Student: The target is an OmpA family protein from Vibrio parahaemolyticus.

Target sequence: APVIIDEAPVIEPEPQTVTTTQMVSLSAESLFGFDSSELTYNADLESLAEQLTQYSEDKVQIVGHTDSTGPEAYNQRLSERRAQAVADYLKRMGIAESRLSVEGQGESHPIASNDTAEGRAQNRRVEVVFDTTVEETQPVTTPSGAEE

Starting minibinder: SEESIVEALIRNLSDIEELSSVLKRKVSNPEFQRRLERVERKLRRMRRSGRPSKREKEEVFDELFDLLESIESEKDRHEFFARLMKGIEREAKR

All structures and effects discussed here are predicted by a model rather than measured, so real binding may differ.

What does F61M/D66K do? Binder F61 rests against target P71, A73, Y74 and R77. Binder D66 touches target S36, hydrogen-bonds to Y74 and forms a salt bridge with R81.

Tutor: This variant is predicted to be very harmful, leaving no reliable binding pose. Lysine may repel target R81, and methionine may cover less surface than the ring, but their effects cannot be separated.

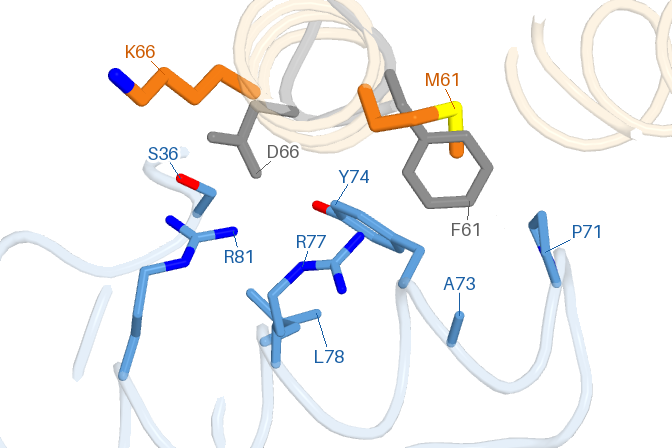
F61M/D66K is overlaid on the earlier pose, with old side chains gray, new ones orange and target residues, including Y74 and R81, blue. The close-ups each come from a single predicted structure, whose polar contacts are dashed; the text goes by what most predictions agree on, which may be fewer bonds.

Student: And E2S/E74Q? Binder E2 pairs with target R77. Binder E74 touches target A117 and forms salt bridges with R120 and R124, close to the similarly charged D67.

Tutor: The prediction is strongly harmful, and the binder's placement becomes uncertain. Both mutations remove negative charges facing target arginines, which probably costs attraction.

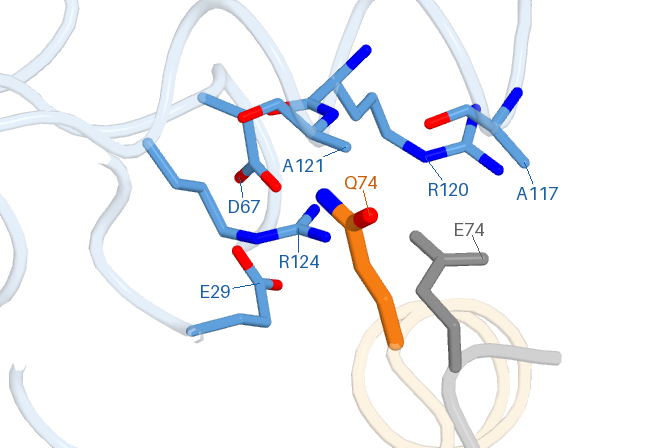
E74Q is overlaid on the earlier pose near target D67, R120 and R124.

Student: What about F65V/E72M? Binder F65 lies against target P71 and Y74, while E72, in a binder loop, touches target F34.

Tutor: Together they are predicted to be very harmful. No clear pose emerges, possibly because valine is too short to replace the ring and less suited to a helix.

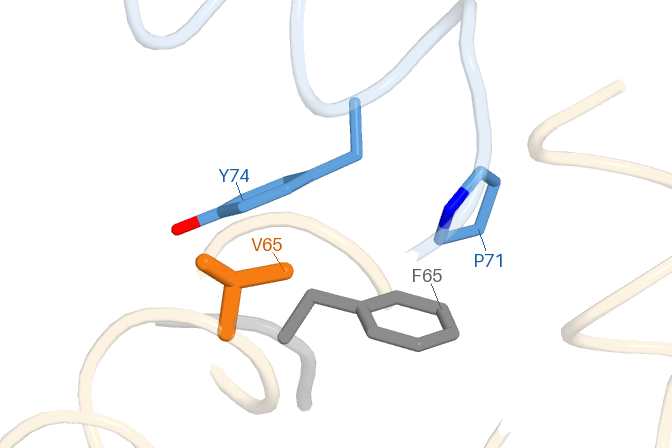
F65V is superimposed on the earlier pose beside target P71 and Y74.

Student: How does I5M/E74L fare? Binder I5, in helix 1, touches target P71, and binder E74 pairs with target R120 and R124.

Tutor: It is expected to be severely harmful, with no dependable pose. Leucine cannot form salt bridges, a plausible cause, though I5M may contribute.

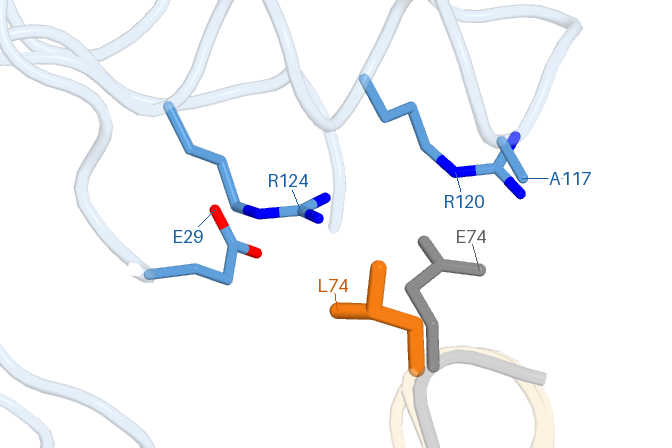
E74L is overlaid on the earlier pose near target A117, R120 and R124.

Student: And S70F/H78Y? Binder S70 grazes target F34, while binder H78 hydrogen-bonds to target T69 and leans on R120.

Tutor: This pair is also predicted to be very harmful. The model cannot place the binder confidently, perhaps because the larger side chains crowd the target's loops.

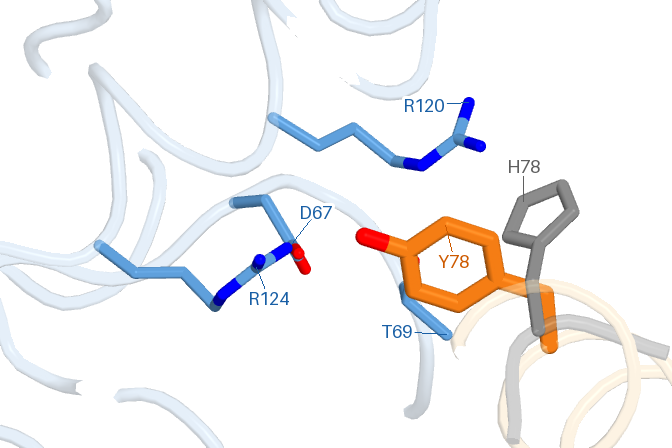
H78Y is shown on the earlier pose near target T69 and R120.

Student: What of F65M/F81Y? Binder F65 contacts target P71 and Y74, and binder F81 covers target T69 and G70.

Tutor: The variant is predicted to be harmful. Binder Y81 additionally reaches target P71, but M65 keeps only its packing against Y74. Binder I5 loses target P71, and binder E58 loses target R77. The F65 ring may help seat the surrounding interface.

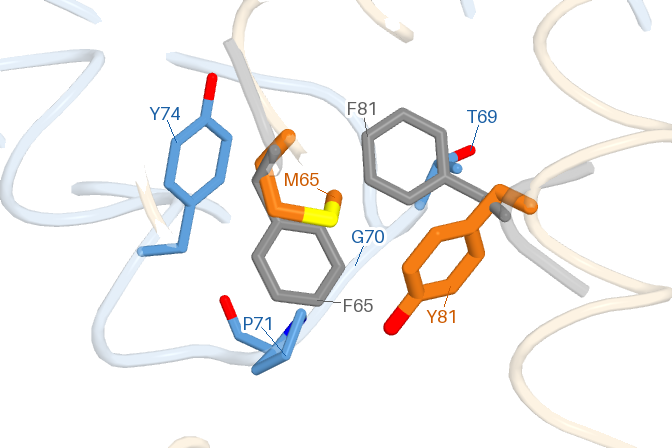
F65M/F81Y appears with target T69, G70, P71 and Y74.

Student: And E69N? Binder E69, in helix 4, touches target S36 and L78 and forms a salt bridge with R82.

Tutor: This mutation is predicted to be helpful and enters the working design. N69 only brushes the target, and binder E58 loses its salt bridge to target R77, so the contacts do not explain the gain.

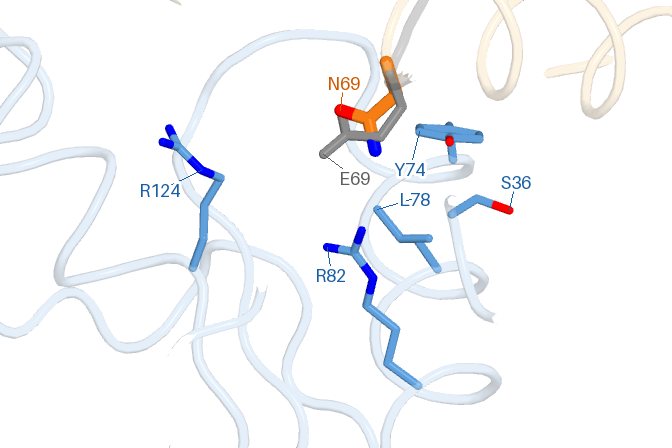
E69N is shown among target S36, Y74, L78 and R82.

Student: What happens with E2R/E74Y? Binder E2 pairs with target R77, and binder E74 with target R120 and R124.

Tutor: A very harmful effect is predicted, without a trustworthy pose. Reversing one charge and removing the other probably suits these arginines poorly.

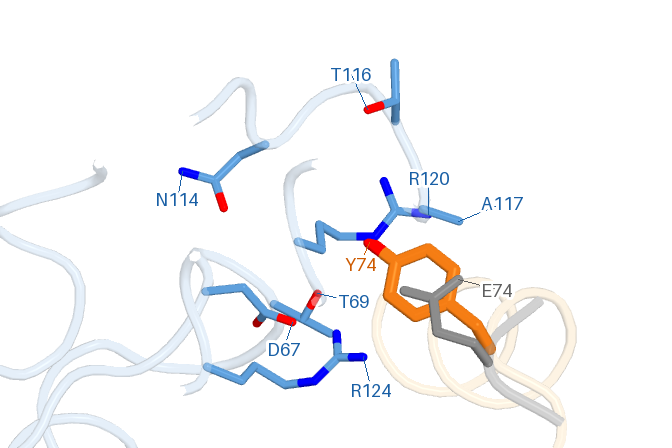
E74Y is overlaid on the earlier pose near target A117, R120 and R124.

Student: And D62A/N69Q? Binder D62 forms a salt bridge with target R77, while N69 skims target residues including Y74 and L78.

Tutor: They are predicted to be strongly harmful, leaving the pose unresolved. Either the lost charge or the longer amide could be responsible.

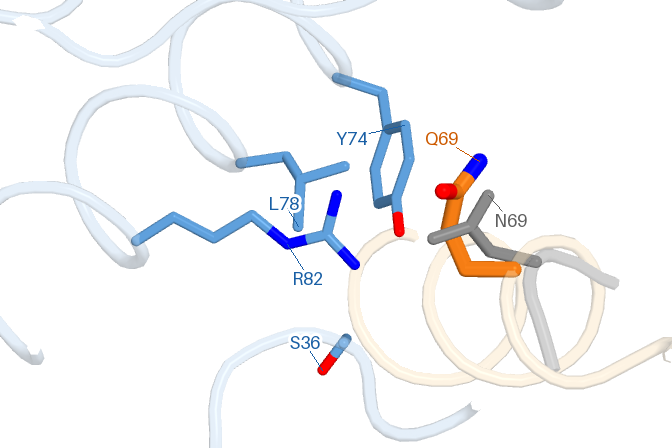
N69Q is shown on the earlier pose beside target Y74, L78 and R82.

Student: How about D62I/F65Y? Binder D62 pairs with target R77, and F65 sits against target P71 and Y74.

Tutor: Again the prediction is very harmful, with no reliable placement. Isoleucine gives up the salt bridge, and tyrosine's hydroxyl may fit poorly in a snug contact.

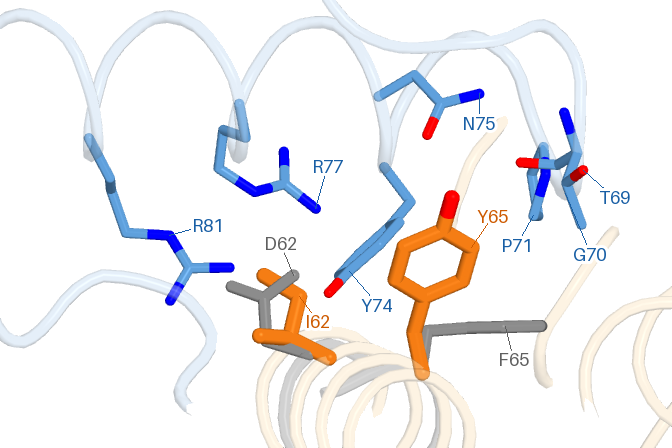
D62I/F65Y is overlaid on the earlier pose near target P71, Y74 and R77.

Student: And D62F/E74D? Binder D62 pairs with target R77, and binder E74 with target R120 and R124.

Tutor: This variant is predicted to be helpful, and both mutations join the working design. Binder F62 lies against target Y74 and R77, while binder D74 keeps the salt bridges. Binder E2, N69 and F81 gain packing against target A73, Y74 and P71, respectively. Aromatic packing may outweigh the lost charge, or the shorter acid may seat the binder better.

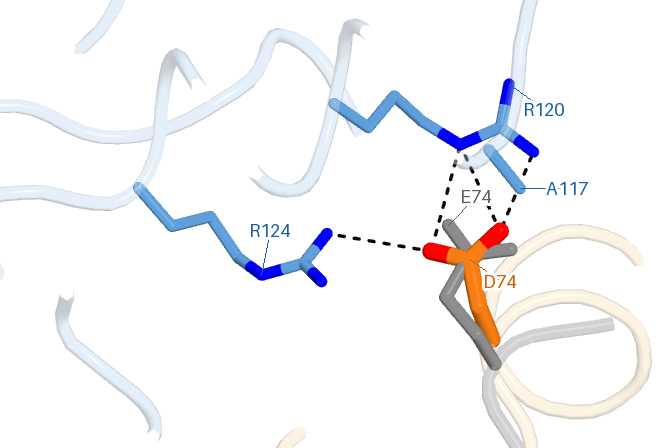
E74D appears with target A117, R120 and R124.

Student: What does D74N do? Binder D74 touches target A117 and pairs with R120 and R124.

Tutor: On its own, it is predicted to be very harmful, and no convincing pose remains. Asparagine is nearly the same size but neutral, which points to the negative charge as the important feature.

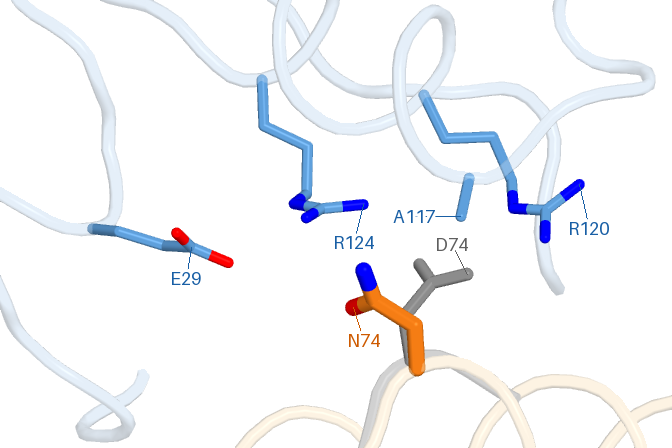
D74N is superimposed on the earlier pose near target R120 and R124.

Student: And F65N/F81H? Binder F65 contacts target P71 and Y74, and binder F81 spans target T69, G70 and P71.

Tutor: The pair is expected to be severely harmful, with an uncertain pose. Both replacements are more polar and may weaken the nonpolar packing around target P71.

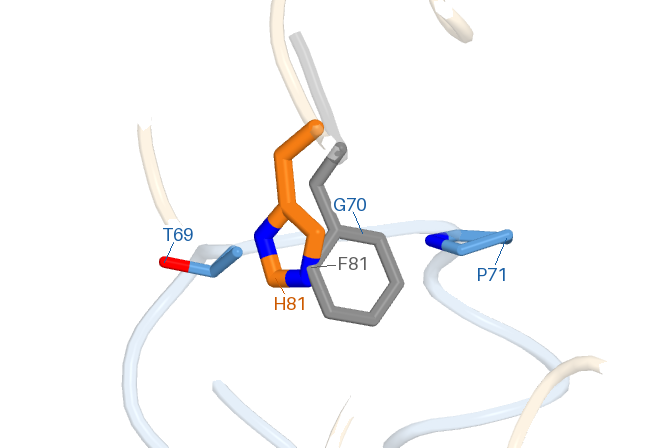
F81H is overlaid on the earlier pose beside target T69, G70 and P71.

Student: What about F81S alone, replacing the binder's ring over that same target loop?

Tutor: It is predicted to be harmless, faring about the same, and the working design keeps F81. Serine only grazes target T69 and G70, so this ring seems dispensable. That casts suspicion on F65N in the previous variant.

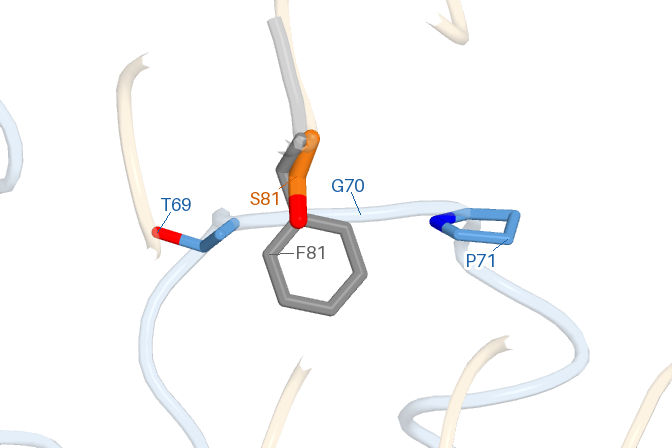
F81S is shown beside target T69, G70 and P71.

Student: And D66E/D74Y? Binder D66 hydrogen-bonds to target S36 and Y74 and pairs with R81. Binder D74 pairs with target R120 and R124.

Tutor: The predicted effect is very harmful, and the binder has no settled placement. Losing the charge at binder position 74 could suffice, so this says little about D66E.

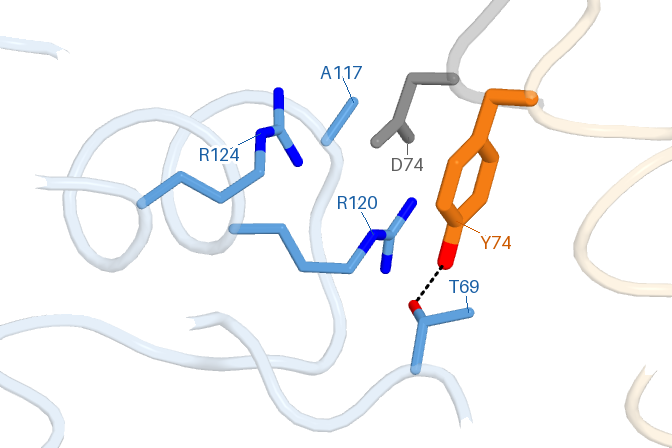
D74Y appears with target T69, A117, R120 and R124.

Student: How does F65L fare? The binder's ring rests on target P71 and Y74.

Tutor: It is predicted to be harmful. Leucine still touches both and adds a backbone hydrogen bond with target Y74, but binder I5 loses target P71, and binder F61 loses P71 and Y74. Phenylalanine's shape apparently helps keep its neighbors in contact.

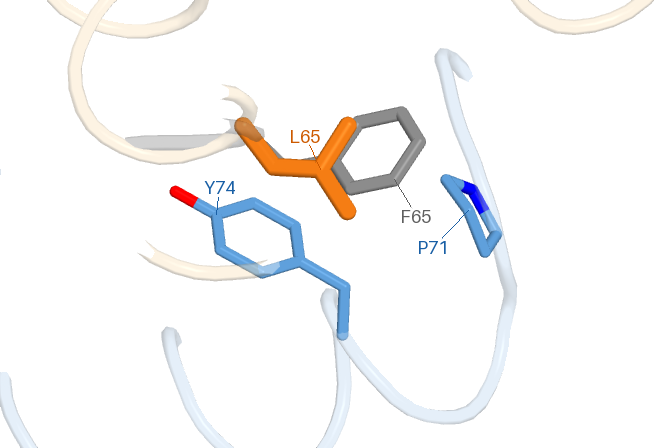
F65L is shown against target P71 and Y74.

Student: And K75E/F81M? Binder K75, in helix 5, has no consistent target contact, while binder F81 covers target T69, G70 and P71.

Tutor: The prediction is helpful, so the working design takes both. Binder E75 forms a salt bridge with target R120, and binder M81 lies against target T69 and G70. Swapping a positive charge for a negative one near the arginines plausibly helps, though neither mutation is tested alone.

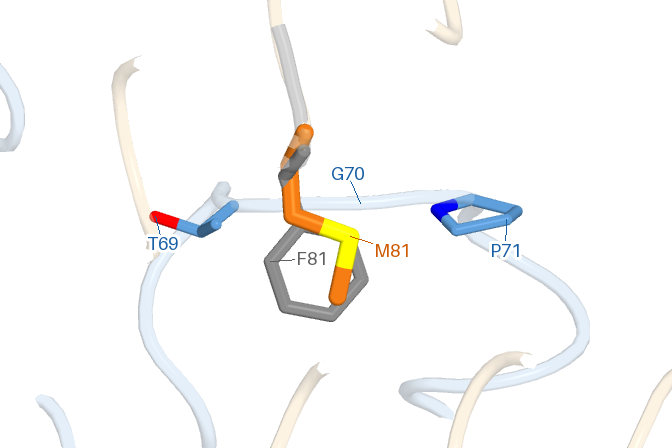
F81M appears beside target T69, G70 and P71.

Student: What about N69Y/D74N? Binder N69 touches target Y74, and binder D74 pairs with target R120 and R124.

Tutor: This variant is predicted to be very harmful. Binder Y69 contacts target Y74 and L78 and hydrogen-bonds to N75 and the T69 backbone, while binder M85 gains target G70. However, binder N74 trades its salt bridges for a hydrogen bond to target E29. The added contacts apparently cannot make up for the charge.

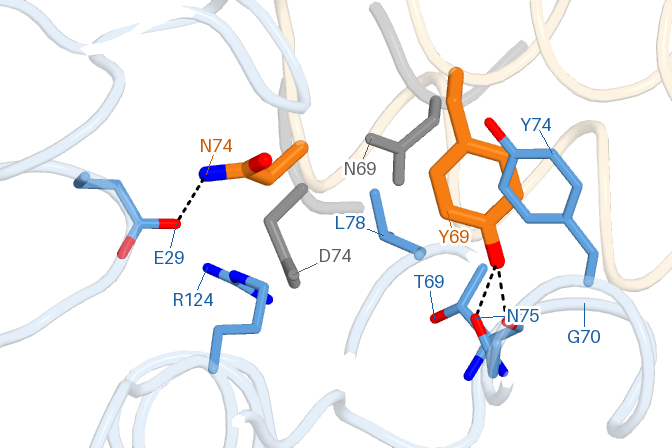
N69Y/D74N is shown with target E29, T69, Y74, N75 and L78.

Student: Which design comes out best?

Tutor: The one carrying D62F/E69N/E74D/K75E/F81M is predicted to be far better than the start, with a confidently modelled interface.

Its sequence: SEESIVEALIRNLSDIEELSSVLKRKVSNPEFQRRLERVERKLRRMRRSGRPSKREKEEVFFELFDLLNSIESDEDRHEFMARLMKGIEREAKR

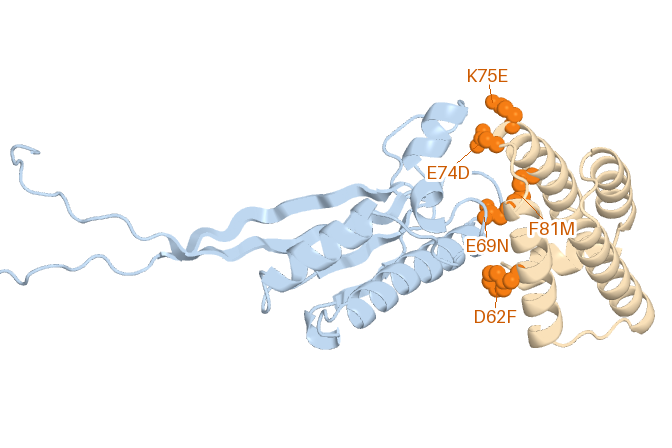
The final complex shows the target in pale blue and the binder in pale orange, with changed side chains as orange spheres.

Student: What does this target want from a binder?

Tutor: The predictions most clearly favor an acid at binder position 74, facing target R120 and R124. Every variant with a neutral residue there fares far worse. They also favor binder F65 against target P71 and Y74, where even leucine falls short.

With less certainty, since the evidence comes from paired mutations, they favor binder F61 and F62 around target Y74, binder D66 facing target R81, binder E75 near target R120, and binder H78 beside target T69. On the binder, position 69 does better with asparagine than glutamate, and position 81 tolerates side chains as small as serine.

Above all, the predictions argue against neutralizing binder position 74, replacing F65, or assuming that extra contacts make a better design.